# Designing a nanobody against a tryptophan-bearing helix

A tryptophan on the surface of a helix is a striking thing to find at a binding site. It is broad, flat and mostly nonpolar, and here it sits among polar and charged neighbors. The target is a THUMP domain-containing protein from the Asgard group, and the binder is a nanobody, which makes contact through three loops: CDR1, CDR2 and CDR3. Residues are numbered sequentially along each chain as shown.

Target sequence: MNFNEIVSQPGNFLLVGCDSSKEQDAMSEFWHVLIKYCRITPVEVFQLPIRGLFLVVITEEPITTLKKVDETIKTKVFQFKYCRRATAIEQIVKSDPEEIIQALVPKMELIPESDTWRISLNKRHTTIARNELINTIASHPKAPKGKVSLQHPKWYLVVEIIGEWCGVGVYNENPVFTFAEQ

Starting nanobody: QVQLQESGGGLVQAGGSLRLSCAASGHTFSLKTMGWFRQAPGKEREFVGAIDLSYGDTSYADSVKDRFTISRDNAKNTVYLEMNNLKPEDTAVYYCAASTRFYYTESQLRNADYWGQGTQVTVSS

Modelled complex:
Amino acid sequence: MNFNEIVSQPGNFLLVGCDSSKEQDAMSEFWHVLIKYCRITPVEVFQLPIRGLFLVVITEEPITTLKKVDETIKTKVFQFKYCRRATAIEQIVKSDPEEIIQALVPKMELIPESDTWRISLNKRHTTIARNELINTIASHPKAPKGKVSLQHPKWYLVVEIIGEWCGVGVYNENPVFTFAEQ
Amino acid sequence: QVQLQESGGGLVQAGGSLRLSCAASGHTFSLKTMGWFRQAPGKEREFVGAIDLSYGDTSYADSVKDRFTISRDNAKNTVYLEMNNLKPEDTAVYYCAASTRFYYTESQLRNADYWGQGTQVTVSS
Repeated sequence: MNFNEIVSQPGNFLLVGCDSSKEQDAMSEFWHVLIKYCRITPVEVFQLPIRGLFLVVITEEPITTLKKVDETIKTKVFQFKYCRRATAIEQIVKSDPEEIIQALVPKMELIPESDTWRISLNKRHTTIARNELINTIASHPKAPKGKVSLQHPKWYLVVEIIGEWCGVGVYNENPVFTFAEQ
Repeated sequence: QVQLQESGGGLVQAGGSLRLSCAASGHTFSLKTMGWFRQAPGKEREFVGAIDLSYGDTSYADSVKDRFTISRDNAKNTVYLEMNNLKPEDTAVYYCAASTRFYYTESQLRNADYWGQGTQVTVSS
């Protein structure tokens, strides 16, 4: 199954960041952790055309998967040499503001008004202006009605722009896991 | 450049076992993955299995799972295919493949950079 076939539907994705020029070693490293220590067999792993990034397709829930990876690293059962972070992604759409918003709407409109939220936006290889996209999302009629909290949000709206594509997710915990050690 | 040489093929009775070897020579330090394909007369080349050279993780085609085992000896730059409980339908030319990229699926390793000449395995009833 090729990349376009996989990303055309909602799924379970991990966007993994690694040392630049070490992508092939990082992919092998991350795969090994998933198989050996998490007992999760990935469906696919794609090197992205952006240095230091690859995409992992799994069948299990992304946050639950990353918690297992994080525990493996925290307890020093395994230490990453090249993998630095991973972000849970629910859907990949074209990097177009309308498509990004429509992907967020089903879950973000269900966020209780009493709950805080934030947008977690990263962009790579795009001319989309960060502040314009944030404002467009935040001002949308179906945006969450609660207060924005940048430091301690209850909800995270994930927007990971990767050239012509964008990873999107809505989570009630921090979907970004960092694995770097000193 | 990398050169691959298979060995260990031959004639075996059904239910028997064989061990194939694939020795890599040349600039082998860049290799990330090695694996095996097979081709019966008149059929397309079929994935058998692969091994990641860094961690030793393996993957297999469903048709050979539980009967075939891939292992490695990095000191000798060699991978092995241990074939047990052989069946007449396992009769084929077996090819070694190697890549400088991490591959773990059939479709990815089919585009490997290096291929051996093949070794014949014949399983008689």

The tryptophan is the target's Trp31. Its helix also offers Gln24, Asp25, Met27, Ser28, Glu29, His32 and Ile35, and a strand carrying Glu44 lies nearby. In the starting nanobody, Phe102 and Tyr104 of CDR3 rest against Trp31, while Tyr55 of CDR2 covers Ser28, Glu29, His32 and Phe78.

Every structure and every outcome below was computed from predicted interfaces; nothing has been measured in a laboratory.

## Asp57Glu + Arg101Leu

Would the Asp57Glu + Arg101Leu variant be preferred over the working design, for now the starting nanobody? No; the working design is predicted to bind far better. Asp57, in CDR2, hydrogen-bonds to the target's His32 and rests against it, while Arg101, in CDR3, lies along Gln24. With both substitutions, the model finds no dependable way to dock. Glutamate keeps the negative charge but is longer, and leucine loses arginine's positive charge. Either change could be the cause, and the pair cannot say which. The starting nanobody stays.

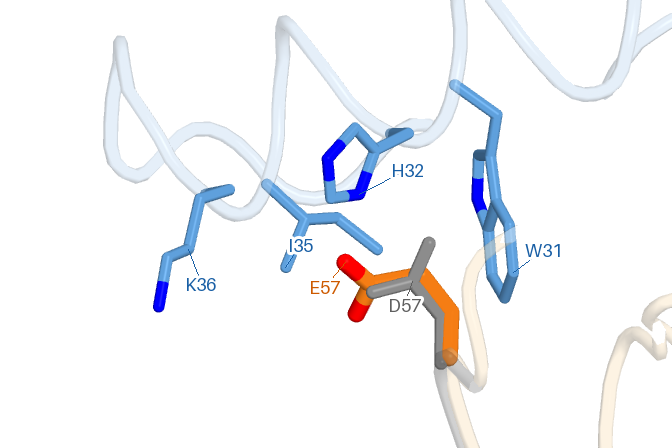
Close-up of Asp57Glu, with the old side chain in gray, the new one in orange and the target's Trp31, His32, Ile35 and Lys36 in blue. These views use one predicted model apiece and draw its polar contacts as dashes; the discussion ignores those that don't recur across predictions.

## Lys32Arg + Asp52Leu

What does Lys32Arg + Asp52Leu do to affinity for the target? It raises it, according to the prediction. Lys32, in CDR1, formed a salt bridge with the target's Asp25; Arg32 instead hydrogen-bonds to Gln24. In CDR2, Asp52 hydrogen-bonded to Ser28, whereas Leu52 lies against Trp31. The binder also shifts: its Ser54 takes up a hydrogen bond to Ser28, and Arg101 leaves Gln24 for a salt bridge with Glu44. Swapping a charged side chain for a nonpolar one beside tryptophan may help, though the two substitutions are not separated. Both carry forward, so the working design now has Arg32 and Leu52.

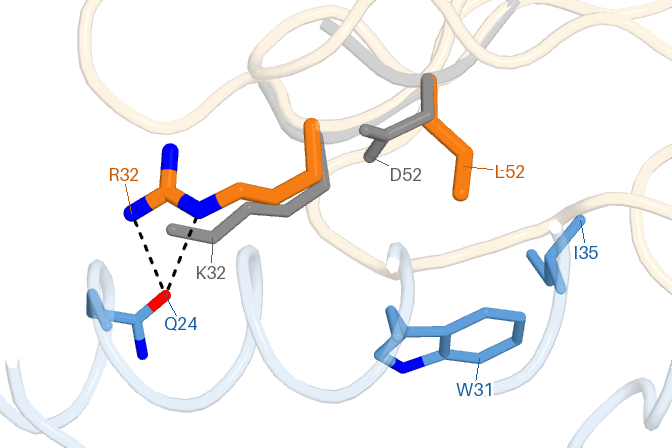
Close-up of Lys32Arg + Asp52Leu, the old binder laid onto the new pose, with the target's Gln24, Trp31 and Ile35.

## Arg32Tyr + Tyr55Ser

How does Arg32Tyr + Tyr55Ser affect the binding strength of this binder? Predicted binding strength decreases sharply. Arg32 had been hydrogen-bonding to the target's Gln24, and Tyr55 had been covering Ser28, Glu29, His32 and Phe78. In the variant, no reliable docking remains for either position. Serine is far smaller than tyrosine and has no ring, so lost coverage is a plausible reason, but the loss of arginine's charge could matter too. The working design is unchanged.

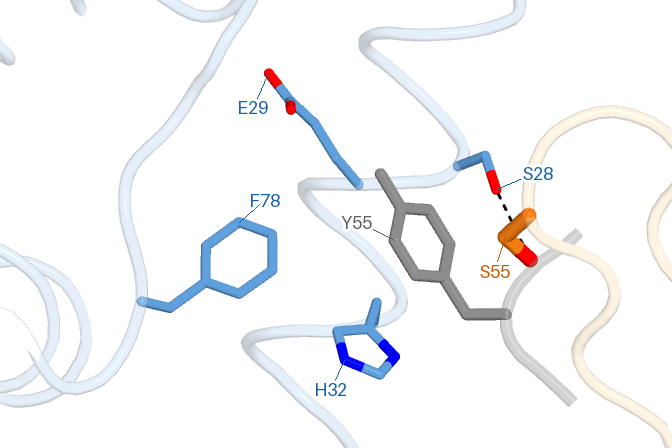
Close-up of Tyr55Ser, with the target's Ser28, Glu29, His32 and Phe78.

## Leu52Ile + Phe102Glu

Would the Leu52Ile + Phe102Glu variant be preferred over the working design? No; the working design is predicted to bind far better. Its Leu52 lies against the target's Trp31, and its Phe102, in CDR3, nestles among Met27, Ser28 and Trp31. The variant has no trustworthy docked arrangement. Putting a negative charge where a nonpolar ring met methionine and tryptophan is the likelier problem, since isoleucine resembles leucine closely, but that is an inference from a joint change. Leu52 and Phe102 both stay.

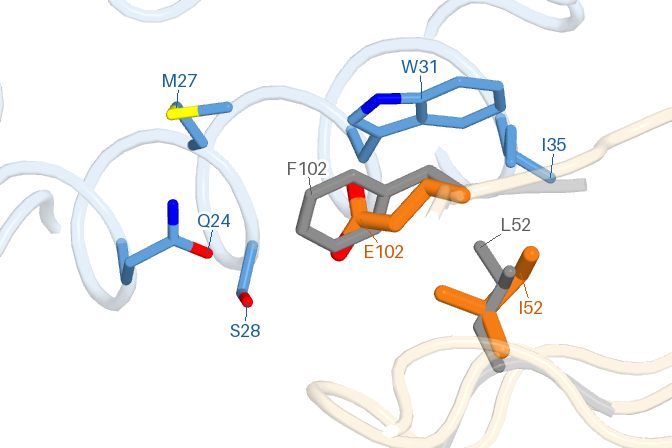
Close-up of Phe102Glu + Leu52Ile, the variant laid onto the earlier design's pose, with the target's Gln24, Met27, Ser28, Trp31 and Ile35.

## Phe102Tyr

What does Phe102Tyr do to affinity for the target? The model expects it to lower it. Tyr102 still touches the target's Ser28 and gains contact with Gln24, including a hydrogen bond from its backbone, but it gives up Met27 and Trp31. The binder shifts as well: Arg32 forms a salt bridge with Asp25, while Arg101 loses its own with Glu44. The added hydroxyl makes the ring more polar, which may suit the nonpolar neighbors less well. Phe102 is retained.

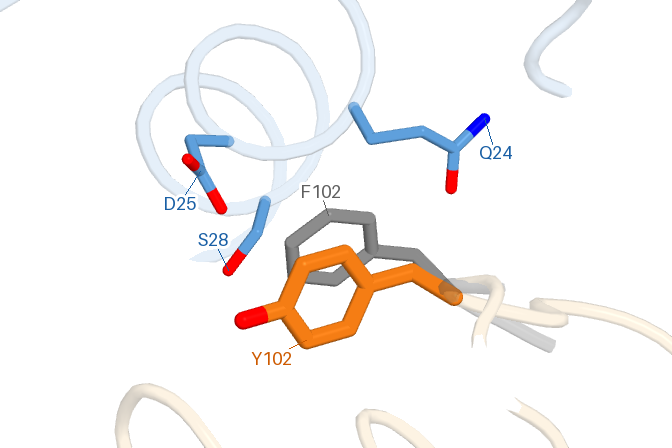
Close-up of Phe102Tyr, the old binder laid onto the new pose, with the target's Gln24, Asp25 and Ser28.

## Tyr55Thr

How does Tyr55Thr affect the binding strength of this binder? Predicted binding strength falls a long way. Tyr55 spans four target residues: Ser28, Glu29, His32 and Phe78. With threonine in its place, the model no longer settles on a convincing complex. Only one position changes here, so the drop belongs to this substitution. Threonine keeps a hydroxyl but has no ring, which suggests that the ring's broad surface is what counts. Tyr55 stays in the working design.

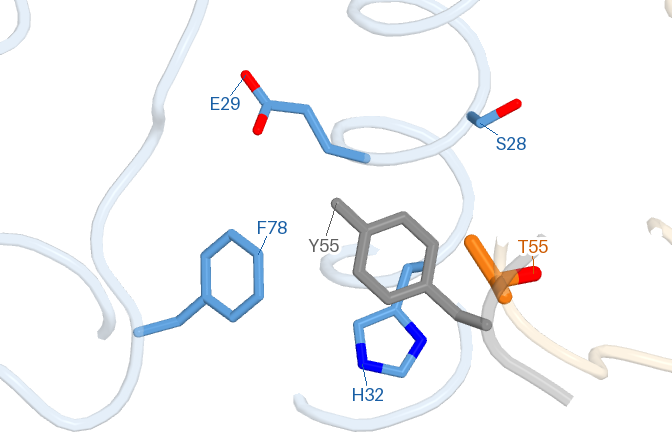
Close-up of Tyr55Thr, with the target's Ser28, Glu29, His32 and Phe78.

## Tyr55Phe

Would the Tyr55Phe variant be preferred over the working design? No; neither is predicted to bind better. Phe55 keeps every target neighbor that Tyr55 had: Ser28, Glu29, His32 and Phe78. The one recorded loss is nearby, where the binder's Ser54 no longer hydrogen-bonds to Ser28. Phenylalanine is tyrosine without the hydroxyl, so that group appears to add little here. With nothing gained, the working design keeps Tyr55.

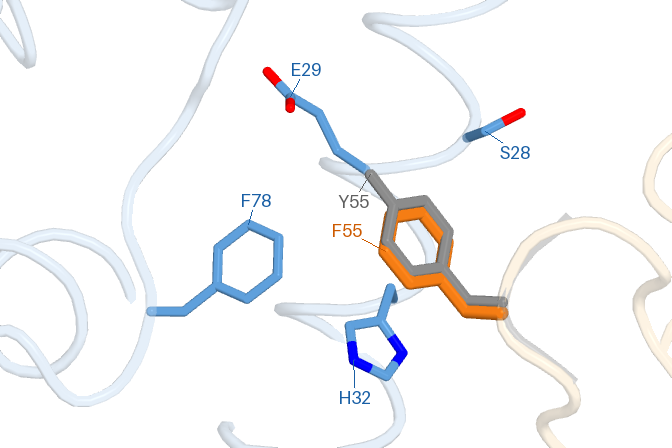
Close-up of Tyr55Phe, with the target's Ser28, Glu29, His32 and Phe78.

## Leu52Phe + Tyr55Phe

What does Leu52Phe + Tyr55Phe do to affinity for the target? It lowers it severely, by prediction. Yet Phe52 still lies against the target's Trp31, and Phe55 still covers Ser28, Glu29, His32 and Phe78. Elsewhere the binder shifts: Arg32 trades Gln24 for a salt bridge with Asp25, and Arg101 loses its salt bridge with Glu44. Since Tyr55Phe alone made almost no difference, suspicion falls on Phe52 or on the combination. The contacts themselves do not account for so large a drop. Leu52 and Tyr55 remain.

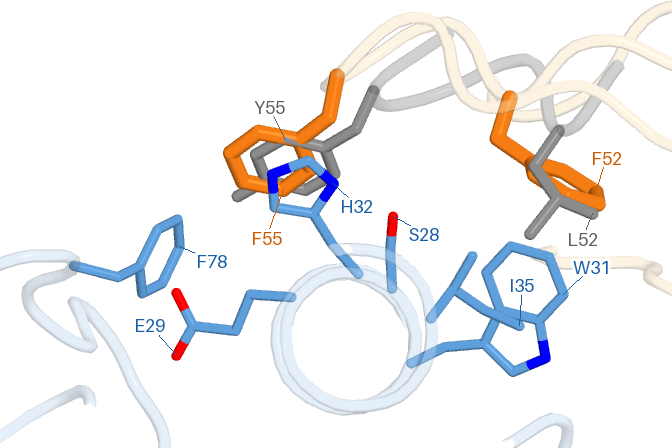
Close-up of Tyr55Phe + Leu52Phe, with the target's Ser28, Glu29, Trp31, His32, Ile35 and Phe78.

## Asp57Gly

How does Asp57Gly affect the binding strength of this binder? Predicted binding strength drops steeply. In the working design, Asp57 hydrogen-bonds to the target's His32 and touches both His32 and Ile35. Glycine has no side chain to do either, and the model offers no firm placement for the variant. This is a single substitution, so the loss can be assigned to position 57. The missing acidic group is the natural suspect. Asp57 is kept.

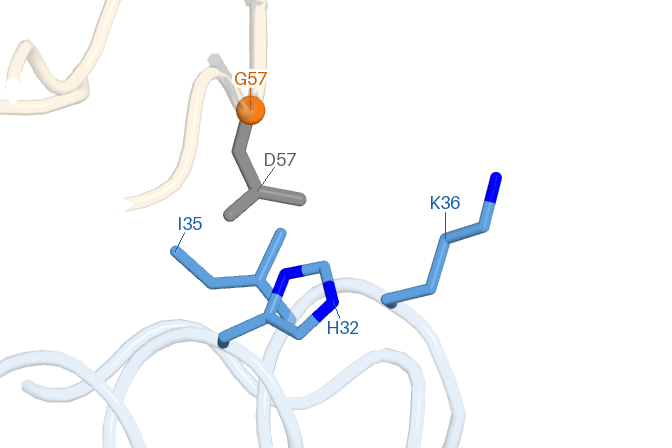
Close-up of Asp57Gly, the variant laid onto the earlier design's pose, with the target's His32, Ile35 and Lys36.

## Asp57Tyr + Phe102Leu

Would the Asp57Tyr + Phe102Leu variant be preferred over the working design? No; the working design is predicted to be much the stronger binder. Asp57 serves the target's His32 and Ile35, and Phe102 serves Met27, Ser28 and Trp31. Once both are replaced, no docking can be relied on. Tyrosine lacks aspartate's charge, and leucine is nonpolar but has no aromatic ring. Either could be to blame, and this pair cannot divide the loss between them. Both original residues stay.

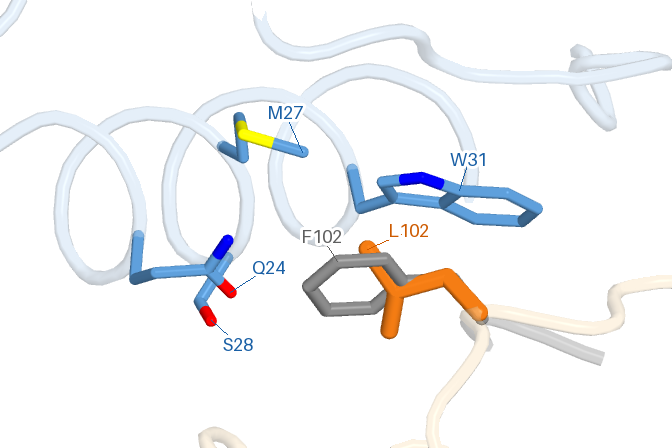
Close-up of Phe102Leu, the variant laid onto the earlier design's pose, with the target's Gln24, Met27, Ser28 and Trp31.

## Tyr104Asn

What does Tyr104Asn do to affinity for the target? It is expected to lower it. Tyr104, in CDR3, touches the target's Trp31, Ile35 and Thr41; Asn104 keeps only Trp31. The binder shifts, so that Arg32 gains a salt bridge with Asp25 and Arg101 returns to Gln24, while Arg101's salt bridge with Glu44 disappears. Asparagine's polar side chain may be a poor partner for tryptophan, though with gains and losses mixed, that is tentative. Tyr104 stays for now.

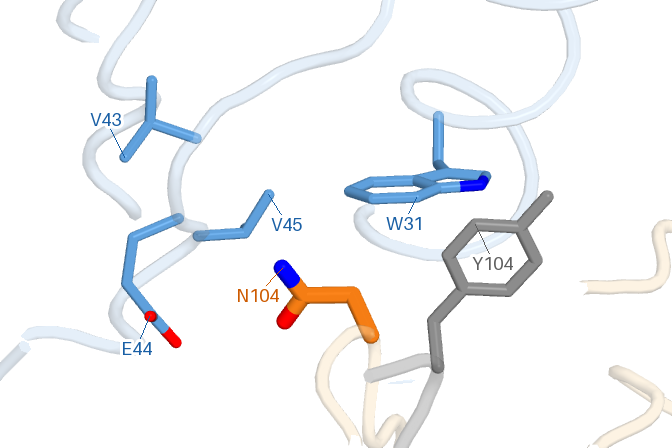
Close-up of Tyr104Asn, the old binder laid onto the new pose, with the target's Trp31, Val43, Glu44 and Val45.

## Gln108Ile

How does Gln108Ile affect the binding strength of this binder? Predicted binding strength decreases. The side chain of Gln108, late in CDR3, hydrogen-bonds to the target's backbone at Pro42 and Val43. Ile108 makes no lasting contact with the target. The binder shifts too, with Arg32 now bridging to Asp25 and Arg101 giving up Glu44. Isoleucine's side chain cannot hydrogen-bond, which probably contributes to the loss. Gln108 is retained.

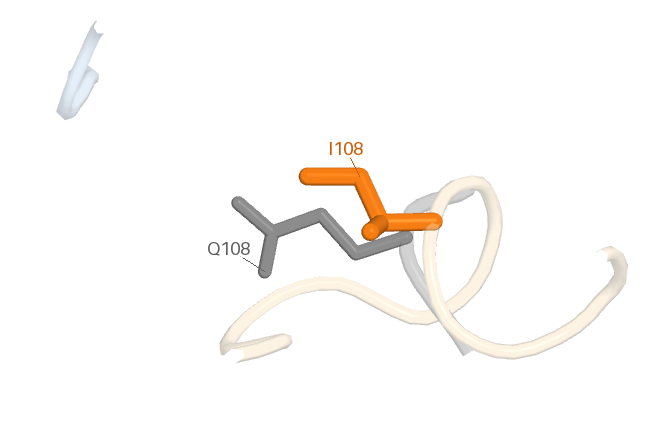
Close-up of Gln108Ile, the old binder laid onto the new pose, with no target residue close enough to be drawn.

## Tyr104Leu

Would the Tyr104Leu variant be preferred over the working design? No; the working design is predicted to bind better. Leu104 keeps contact with the target's Trp31 but loses Ile35 and Thr41. As the binder shifts, Arg32 gains its salt bridge with Asp25 and Phe102 a backbone hydrogen bond to Gln24, while Arg101 loses Glu44 and Gln108 loses its bond to the backbone of Pro42. Leucine is nonpolar, so polarity cannot be the complaint here, and the contacts give no clear reason. Tyr104 remains.

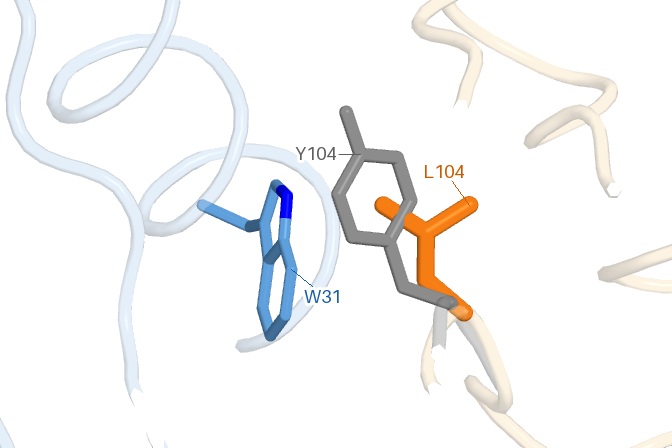
Close-up of Tyr104Leu, the old binder laid onto the new pose, with the target's Trp31.

## Tyr104Pro

What does Tyr104Pro do to affinity for the target? It raises it, in the model's estimate. Pro104 touches the target's Trp31 and, like Leu104, gives up Ile35 and Thr41. The recorded gains and losses elsewhere also match those of the leucine variant, so contacts alone do not explain the opposite result. Proline is unusually rigid, and a stiffer loop might help, but that is conjecture. The substitution carries forward: the working design now has Arg32, Leu52 and Pro104.

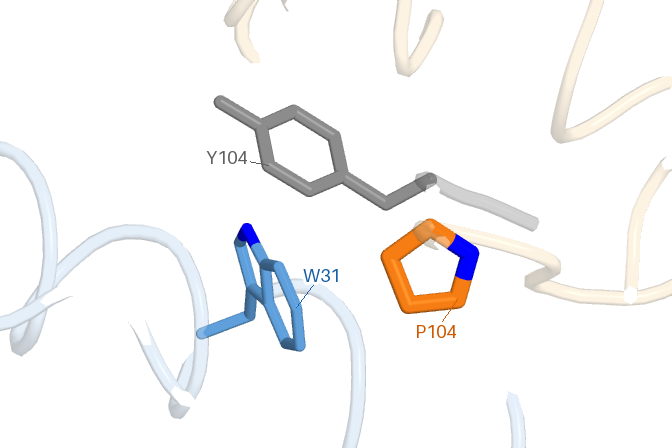
Close-up of Tyr104Pro, the old binder laid onto the new pose, with the target's Trp31.

## Leu52Tyr

How does Leu52Tyr affect the binding strength of this binder? Predicted binding strength decreases greatly. In the current working design, Leu52 only grazes the target's Trp31, so there is little direct contact to lose. Even so, with Tyr52 the model cannot place the binder with any assurance. Tyrosine is bulkier than leucine and may not be accommodated, although the contacts do not show this. Leu52 stays.

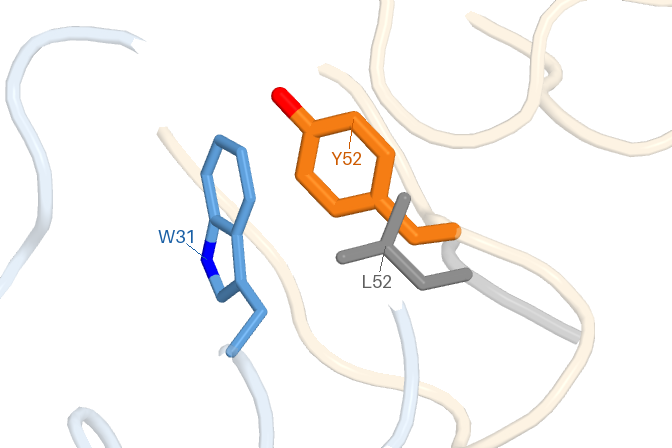
Close-up of Leu52Tyr, with the target's Trp31.

## Leu52Phe

Would the Leu52Phe variant be preferred over the working design? No; the working design is again predicted to bind far better. Leu52's touch on the target's Trp31 is slight, yet replacing it with phenylalanine leaves no docking worth trusting. Phenylalanine lacks tyrosine's hydroxyl, so added polarity cannot be the reason in this case; the size of the ring is a better guess. Leu52 is kept.

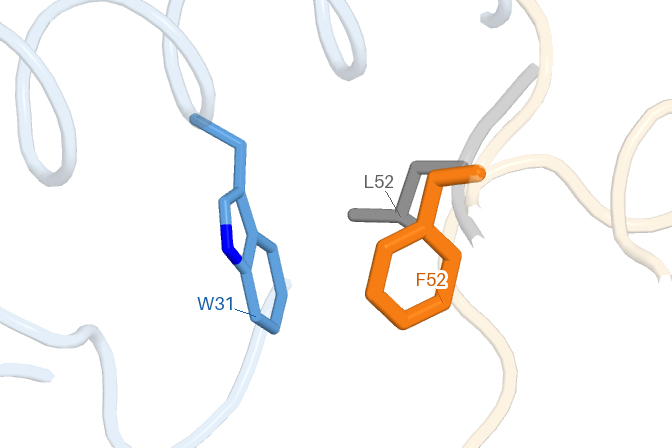
Close-up of Leu52Phe, with the target's Trp31.

## Tyr55His + Pro104Leu

What does Tyr55His + Pro104Leu do to affinity for the target? It lowers it markedly, by prediction. His55 still meets the target's Glu29 and His32 but loses Ser28 and Phe78. Leu104 stays against Trp31, as Pro104 did, and the binder's Thr105 loses contact with Glu44. Histidine's ring is smaller and more polar than tyrosine's, which may explain the reduced coverage, but the shares of the two substitutions remain unknown. Tyr55 and Pro104 stay.

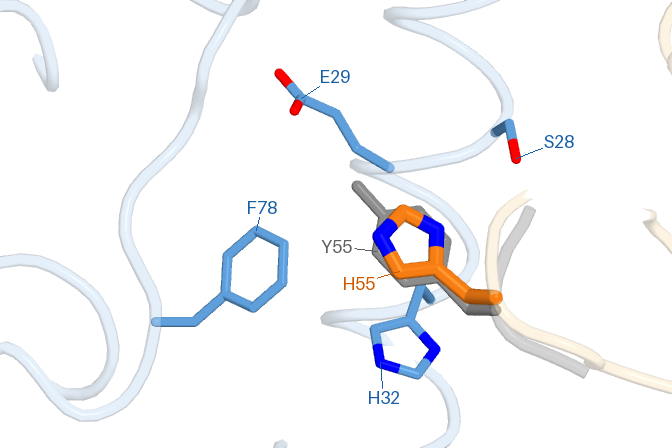
Close-up of Tyr55His, with the target's Ser28, Glu29, His32 and Phe78.

## The design that results

The best design overall is the starting nanobody with Lys32Arg, Asp52Leu and Tyr104Pro, and it is predicted to bind far better than the start.

Final nanobody: QVQLQESGGGLVQAGGSLRLSCAASGHTFSLRTMGWFRQAPGKEREFVGAILLSYGDTSYADSVKDRFTISRDNAKNTVYLEMNNLKPEDTAVYYCAASTRFYPTESQLRNADYWGQGTQVTVSS

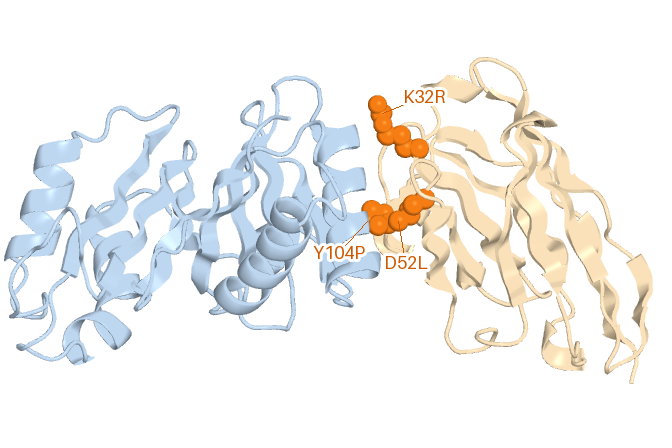
The whole final complex, with the target in pale blue, the binder in pale orange and the side chains that differ from the start as orange spheres.

## What this site wants from a binder

The predictions favor a large aromatic side chain at position 55, to cover the target's Ser28, Glu29, His32 and Phe78. Tyrosine and phenylalanine serve about equally; threonine fails by itself, while serine and histidine fail only in pairs. At position 57, they favor aspartate facing His32. Glycine is clearly poor, and glutamate and tyrosine look poor in joint changes.

Position 102 favors phenylalanine beside Met27, Ser28 and Trp31. Tyrosine is worse, and glutamate and leucine are doubtful, each tested only with a partner. Position 104 favors proline against Trp31, ahead of tyrosine, with asparagine and leucine behind that, for reasons the contacts leave open. Position 52 favors leucine, and aromatic rings there are best avoided.

Toward the edges, Gln108 supplies hydrogen bonds that isoleucine cannot, and in the final model it reaches Glu44 and the backbone of Val45. Arginine at 32 pairs with Asp25 and at 101 lies along Gln24; both seem worth keeping, though neither was tested alone. In short, the predictions favor fitted nonpolar surface around Trp31, an acid facing His32, and polar or positively charged groups at the rim.